The starting design is a 122-residue nanobody directed at a bacterial DUF2185 domain-containing protein.

Target sequence: MLNQIQIAGLPKPMDSWPFDQSPDCAVITLRQILDGTAAILEVSHDSDDHGWQFMTPGDPKEEDLVLICFSHLIELDSSLLELAQLEPGWIATRVSPGKPWRCEPNPDEAR

Starting nanobody: QVQLVESGGGLVQAGASLRLSCAASGSLGGFGVIYSGWYRQAPGKQRELVAAIFPGSRRRNYADSVKGRFTISRDRAKNMVYLQMNSLKPEDTAVYYCNFVLITFDVRPKSWGQGTQVTVSS

All structures and binding outcomes here are computed predictions, not laboratory measurements. Numbering runs sequentially along each chain, without an antibody scheme.

All three binder CDRs meet the target. V33, Y35, F54, P55, I103 and F105 cover a hydrophobic surface that includes target I28, L65 and L67. Nearby, binder R59, R60, R76, R108 and K110 form salt bridges with acidic target residues. Each candidate is made from the best design so far.

If the binder undergoes N61W, its complex with the target is predicted to form less readily. In CDR2, N61 hydrogen-bonds to the backbone of target P60. A bulky indole probably cannot reproduce that bond, although the candidate's placement is too uncertain to tell.

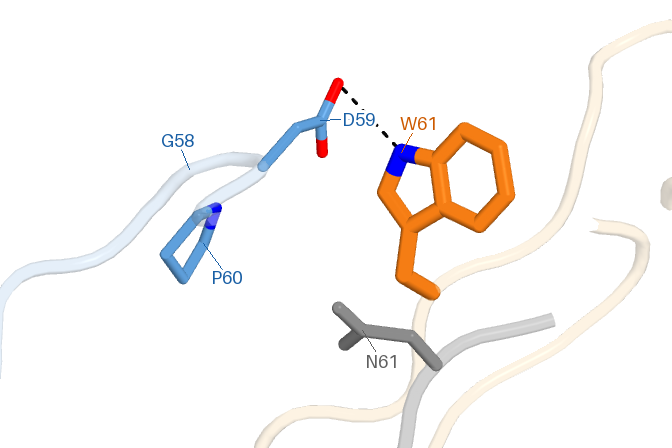
N61W near target G58, D59 and P60, with the old side chain gray, the new one orange and target residues blue. Here and below, any dashes link polar atoms that lie close in one sampled model; only those that persist from model to model count as bonds in the text.

G56A is a large predicted loss for binding. G56 in CDR2 lightly brushes target D46 and Q53, and the alanine version cannot be placed reliably. An added methyl group may disturb this loop in its present setting, but the contacts do not establish a cause.

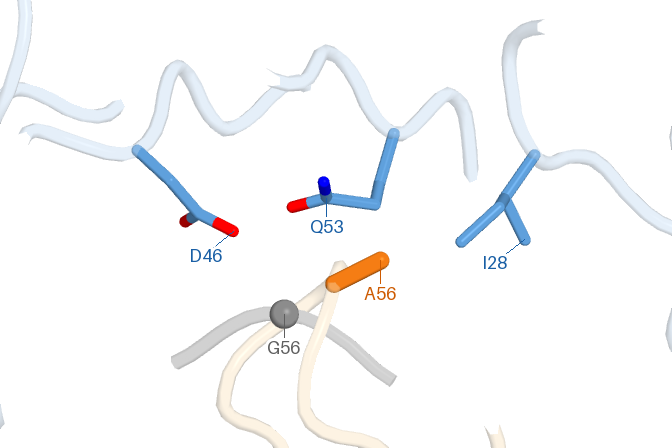
G56A laid onto the earlier pose, beside target I28, D46 and Q53.

Versus the best design so far, N61R with R108W is predicted to bind worse. Binder R61 trades the bond to target P60 for a salt bridge with target D59. In CDR3, R108 bonds to the backbone of target E62 and L65 and pairs with the E62 carboxylate, whereas tryptophan finds no lasting partner. The pose shifts, and the new bridge apparently cannot repay the losses.

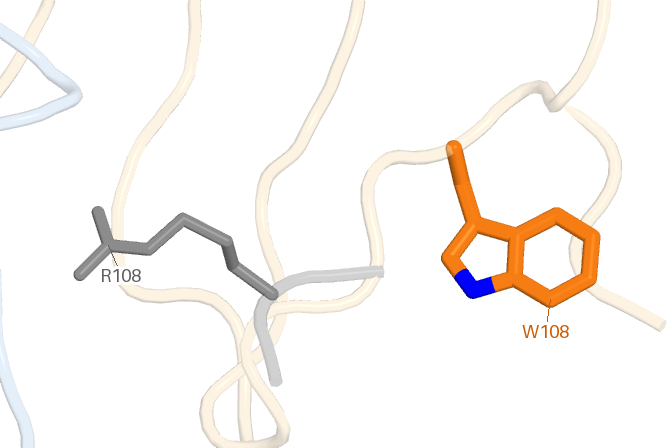
R108W, with the old binder laid onto the new pose and no target residue close enough to draw.

The computed verdict on G56Y with V101K is greatly reduced binding. V101 in CDR3 rests against target E62, so lysine might offer a charge pair, while tyrosine adds a large ring near target D46 and Q53. No dependable pose emerges, and the two effects cannot be separated.

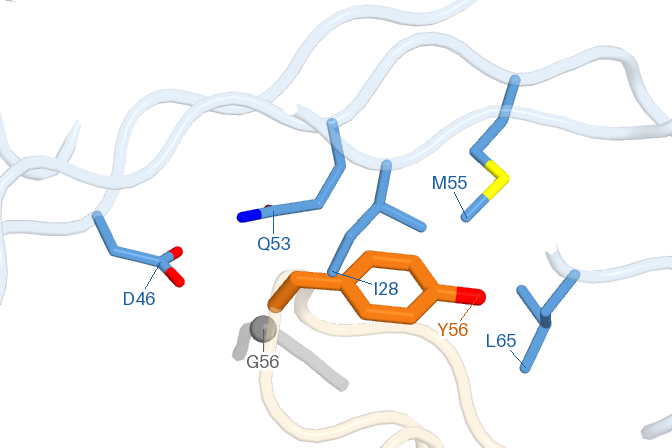
G56Y laid onto the earlier pose, among target I28, D46, Q53, M55 and L65.

With V33G, the complex is expected to form more readily. This CDR1 position gives up most of its contact with target I28, while framework R76 gains a salt bridge to target E109. Removing the branched side chain may let the binder settle more comfortably. V33G is carried forward.

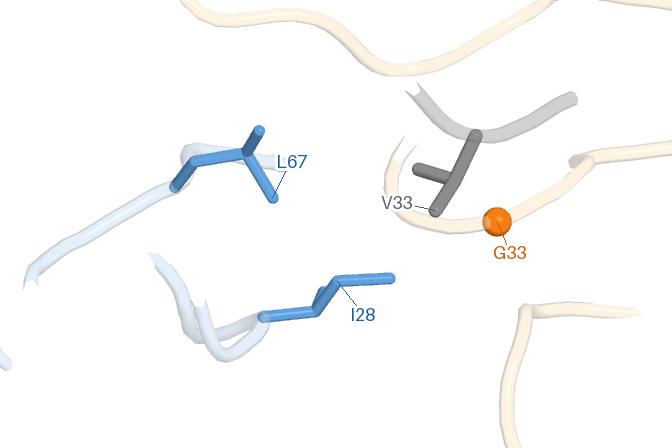
V33G beside target I28 and L67.

G56Y with R59G is a large modelled loss for binding. Binder G56, which now makes a backbone hydrogen bond to target N106, becomes a ring lying against target Q53 and M55. Removing the R59 side chain costs a salt bridge to target E42 and contacts with the target's P57, G58 and P60 loop. The new packing seems a poor exchange.

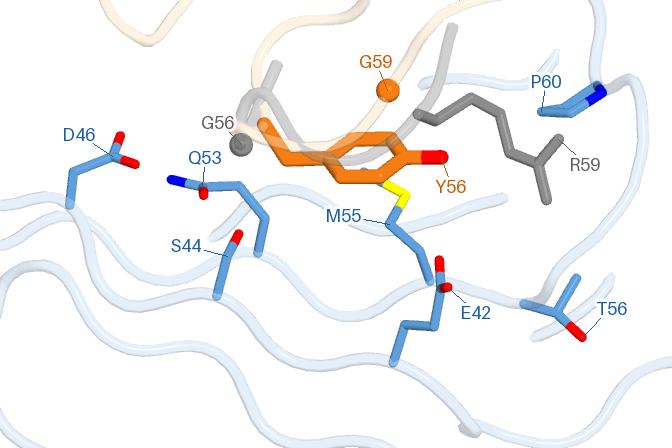
G56Y and R59G, with target residues including E42, Q53, M55 and P60.

Compared with the best design so far, P55S with T104M is predicted to bind far worse. Binder P55 sits against target I28 and L65, while T104 only grazes target L67. Losing proline's rigid, nonpolar ring is a plausible cause, but the new pose is uncertain and methionine may contribute.

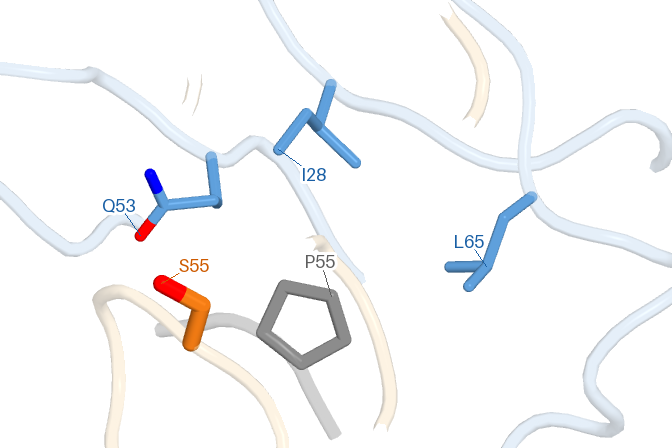
P55S near target I28, Q53 and L65.

The predicted verdict on S57G with R60T is greatly improved binding. Neither new CDR2 residue makes much contact, and the R60 salt bridge to target D108 disappears. The gains lie elsewhere: binder F54 reaches target M55, binder R58 meets target E42, and the F31 backbone bonds to target D48. Smaller side chains may let the loop seat better, though neither mutation can be credited alone. Both are kept.

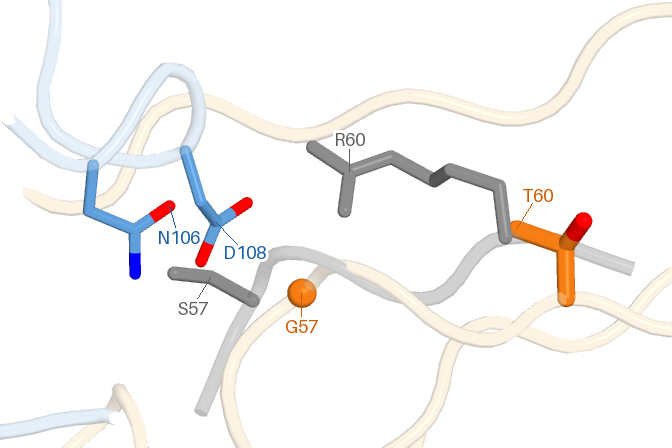
S57G and R60T beside target N106 and D108.

G32P with Y35W is a computed loss for binding. In CDR1, proline presses against target D46, and tryptophan keeps tyrosine's partners, target E62 and L65. However, binder F31 loses its bond to target D48 and F54 leaves target M55, suggesting that a stiffer, bulkier CDR1 unsettles its neighbours.

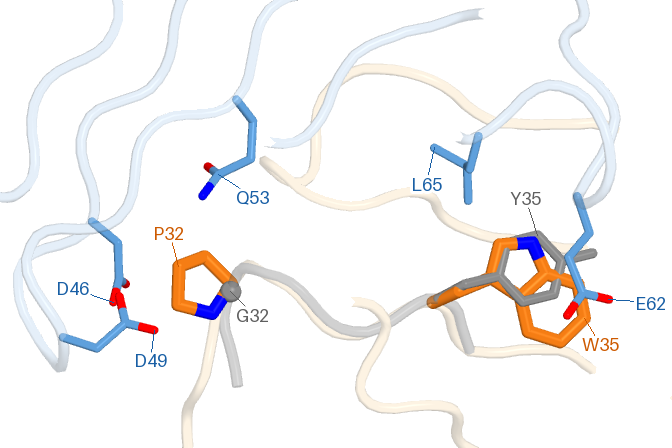
G32P and Y35W with target D46, D49, Q53, E62 and L65.

If the binder takes on G57E and F105Y, the complex is predicted to form much less readily. Glutamate reaches target I91 but brings negative charge where glycine lay near target D108, and the G56 bond to target N106 disappears. In CDR3, tyrosine loses phenylalanine's hold on target A26 and L67. Charge repulsion and a hydroxyl on a nonpolar patch could both contribute.

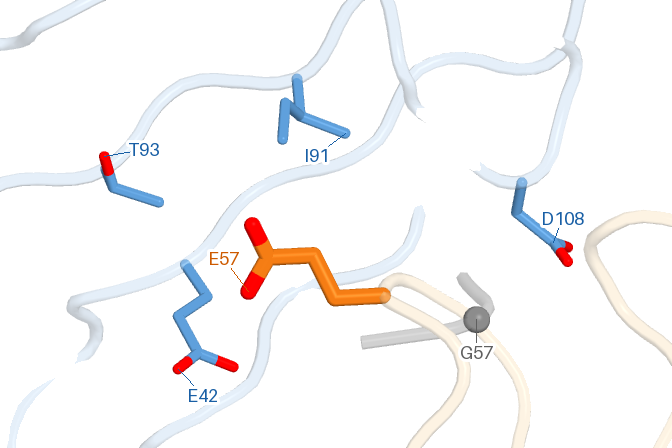
G57E among target E42, I91, T93 and D108.

Versus the best design so far, G33S with F54Y binds worse in the prediction. Serine adds a hydrogen bond to target Q53, and tyrosine adds one to the backbone of target P60. Yet binder N61 loses its own bond to that backbone, and the ring at 54 leaves target M55 and K61. New hydrogen bonds may bring little when they displace existing interactions.

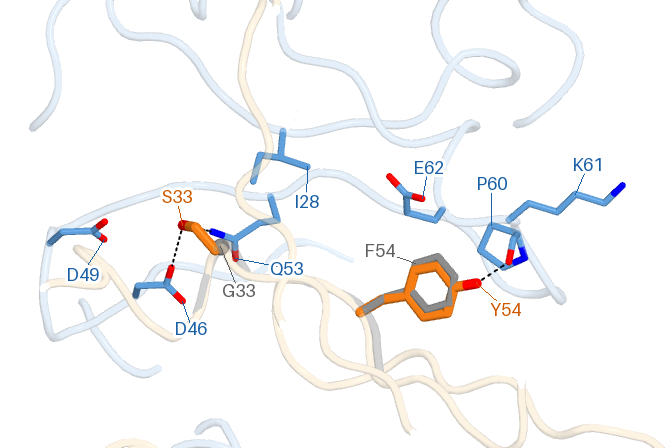
G33S and F54Y, with target residues including Q53, P60 and K61.

The modelled verdict on G56T with R59L is essentially unchanged binding. Threonine keeps the backbone bond to target N106, hydrogen-bonds to target E42 and touches target S44 and M55. Leucine gives up arginine's salt bridge but still lies along target P57 and P60. Gains and losses may cancel, and position 56 can evidently hold a side chain in this setting. Neither mutation is kept.

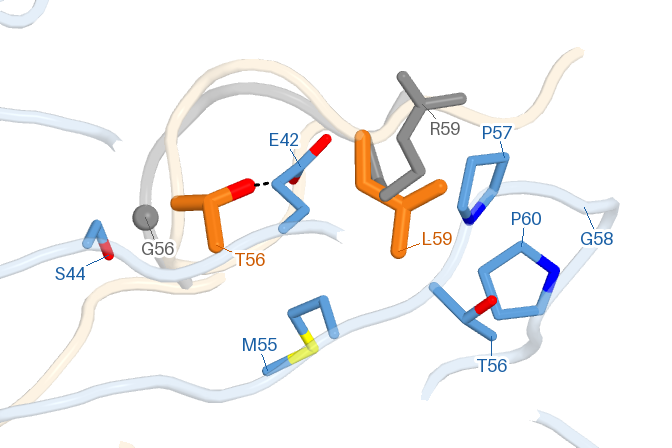
G56T and R59L, with target residues including E42, S44, M55 and P60.

With T104S, the complex is expected to form about as readily. Either side chain at this CDR3 position only skims target L67, so threonine's methyl group appears dispensable. The best design so far stays as it is.

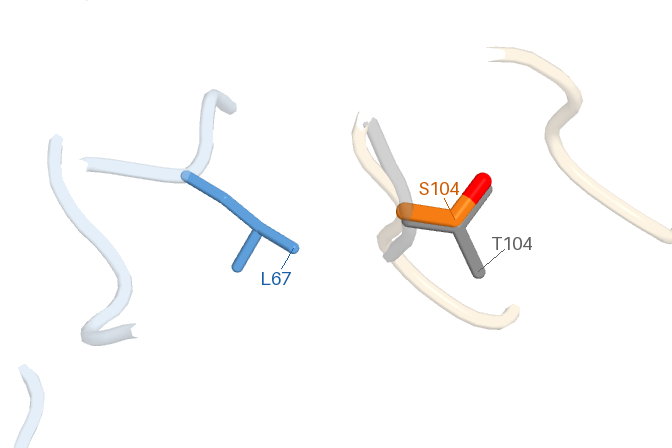
T104S beside target L67.

Y35V with I103L is a predicted loss for binding. Leucine retains isoleucine's contacts with target I28, L65 and L67. Valine, in contrast, loses target E62 and scarcely reaches target L65. The missing aromatic ring is the likelier cause, although the pairing leaves that unproven.

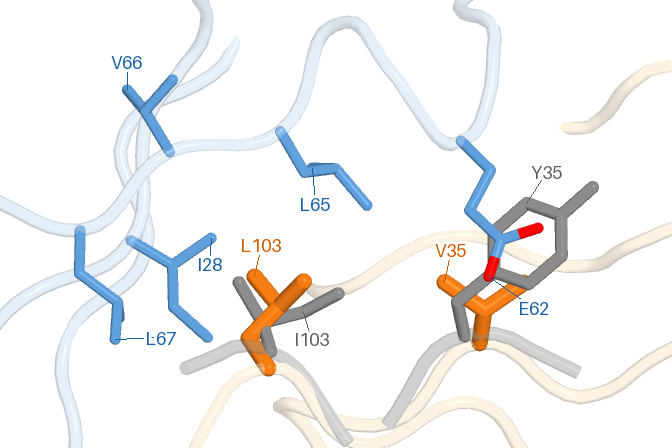
Y35V and I103L with target I28, E62, L65, V66 and L67.

Against the best design so far, G32V with T104S is predicted to bind better. Binder G32 lies loosely by target D46, D48 and Q53, whereas valine engages the hydrophobic target residues A26, I28 and L67. S104 still just brushes target L67. Since T104S alone is about neutral, the gain probably comes from valine covering that patch. Both mutations are carried forward.

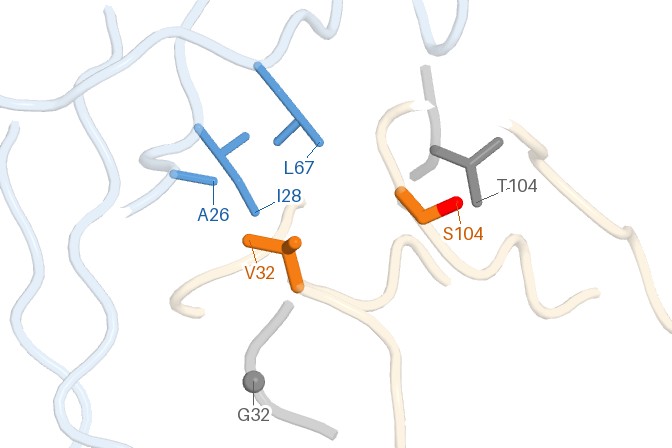
G32V and T104S by target A26, I28 and L67, with the old binder laid onto the new pose.

The computed verdict on F105V with R108E is reduced binding. Valine hardly reaches target A26 and L67, which phenylalanine covers. Glutamate loses all of arginine's interactions with target E62 and L65, and its charge would tend to repel the former. Either CDR3 mutation could account for the decline.

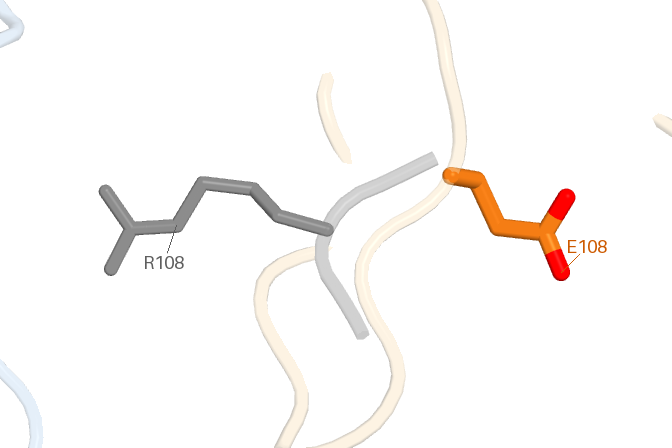
R108E, with the old binder laid onto the new pose and no target residue near enough to show.

If the binder undergoes Y35W alone, the complex is predicted to form far less readily. Tryptophan contacts target E62 and L65 just as tyrosine does, but binder V32 loses target A26, I28 and L67. The larger ring seems to keep its own partners at the expense of its CDR1 neighbour.

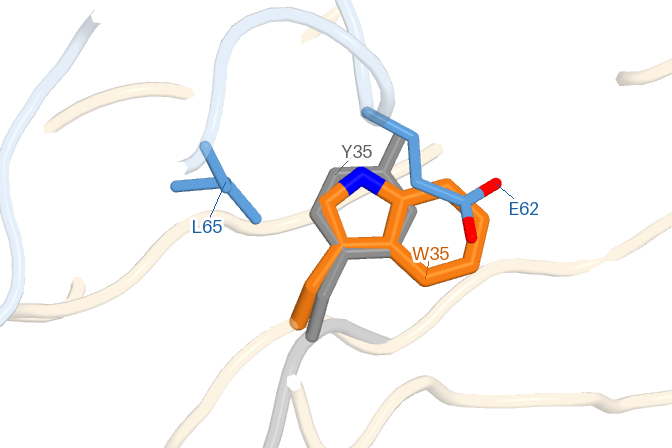
Y35W against target E62 and L65.

R59Y is a modelled loss for binding. Tyrosine lies against target M55 and P57 and hydrogen-bonds to target E42 and the target T56 backbone. It lacks arginine's salt bridge, however, and its contacts with target G58 and P60. A neutral ring apparently replaces these only in part.

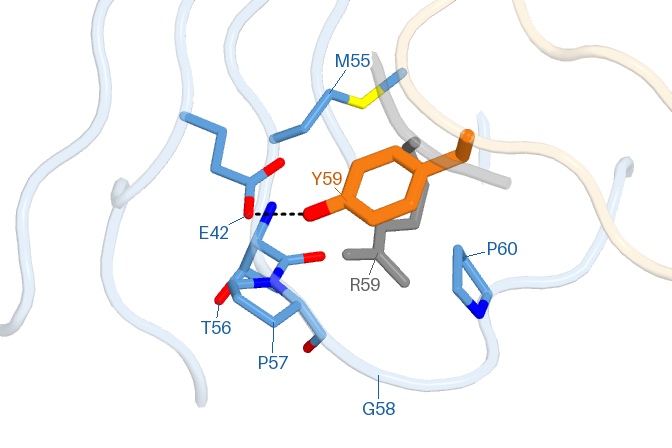
R59Y with target E42, M55, T56, P57, G58 and P60.

Versus the best design so far, R59S with R108L is expected to bind far worse. Serine hydrogen-bonds to target E42 and the target T56 backbone but lacks arginine's packing along that loop. Leucine makes no stable contact where R108 holds target E62 and L65. Removing both positive anchors from an acidic surface plausibly explains the size of the drop.

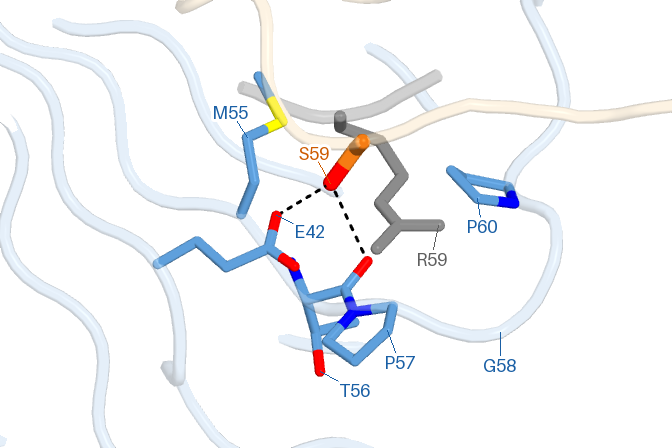
R59S with target E42, M55, T56, P57, G58 and P60.

The best design overall carries G32V, V33G, S57G, R60T and T104S. It is predicted to bind far better than the starting nanobody, and its interface is modelled with confidence.

Final sequence: QVQLVESGGGLVQAGASLRLSCAASGSLGGFVGIYSGWYRQAPGKQRELVAAIFPGGRRTNYADSVKGRFTISRDRAKNMVYLQMNSLKPEDTAVYYCNFVLISFDVRPKSWGQGTQVTVSS

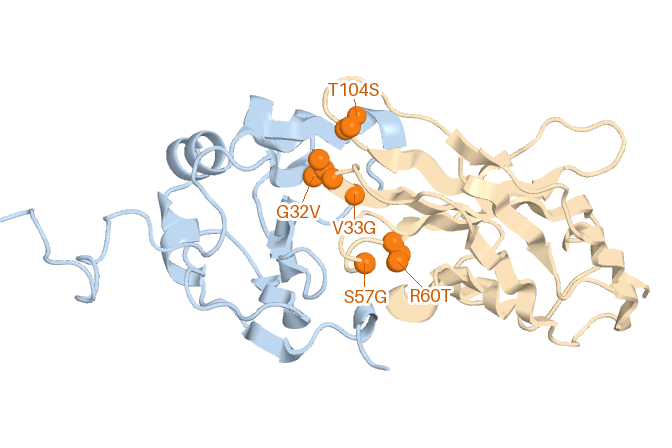
The whole final complex, with the target pale blue, the binder pale orange and side chains that differ from the start as orange spheres.

For this target, the predictions favor well-fitted hydrophobic contacts bordered by positive charge. Binder V32, P55, I103 and F105 cover target A26, I28, L65 and L67, while Y35 and F54 lay aromatic rings against target L65. Among the charged groups, R59 pairs with target E42, R108 and K110 with target E62, and framework R74 and R76 with the patch of target D46, D48 and D108. Binder N61 and R108 also hydrogen-bond to the target backbone. Small residues are favored at binder position 33, and at 57 and 60 when changed together.

The predictions disfavor tryptophan at binder position 35, along with combinations that shrink Y35, remove P55 or R108, add hydroxyls to F54 or F105, or bring glutamate near the target's acids. Binder G56 and R59 are the safer choices at their positions, with only the threonine and leucine pair matching them. Throughout, a new contact tends to be favored only when it outweighs what its neighbours give up.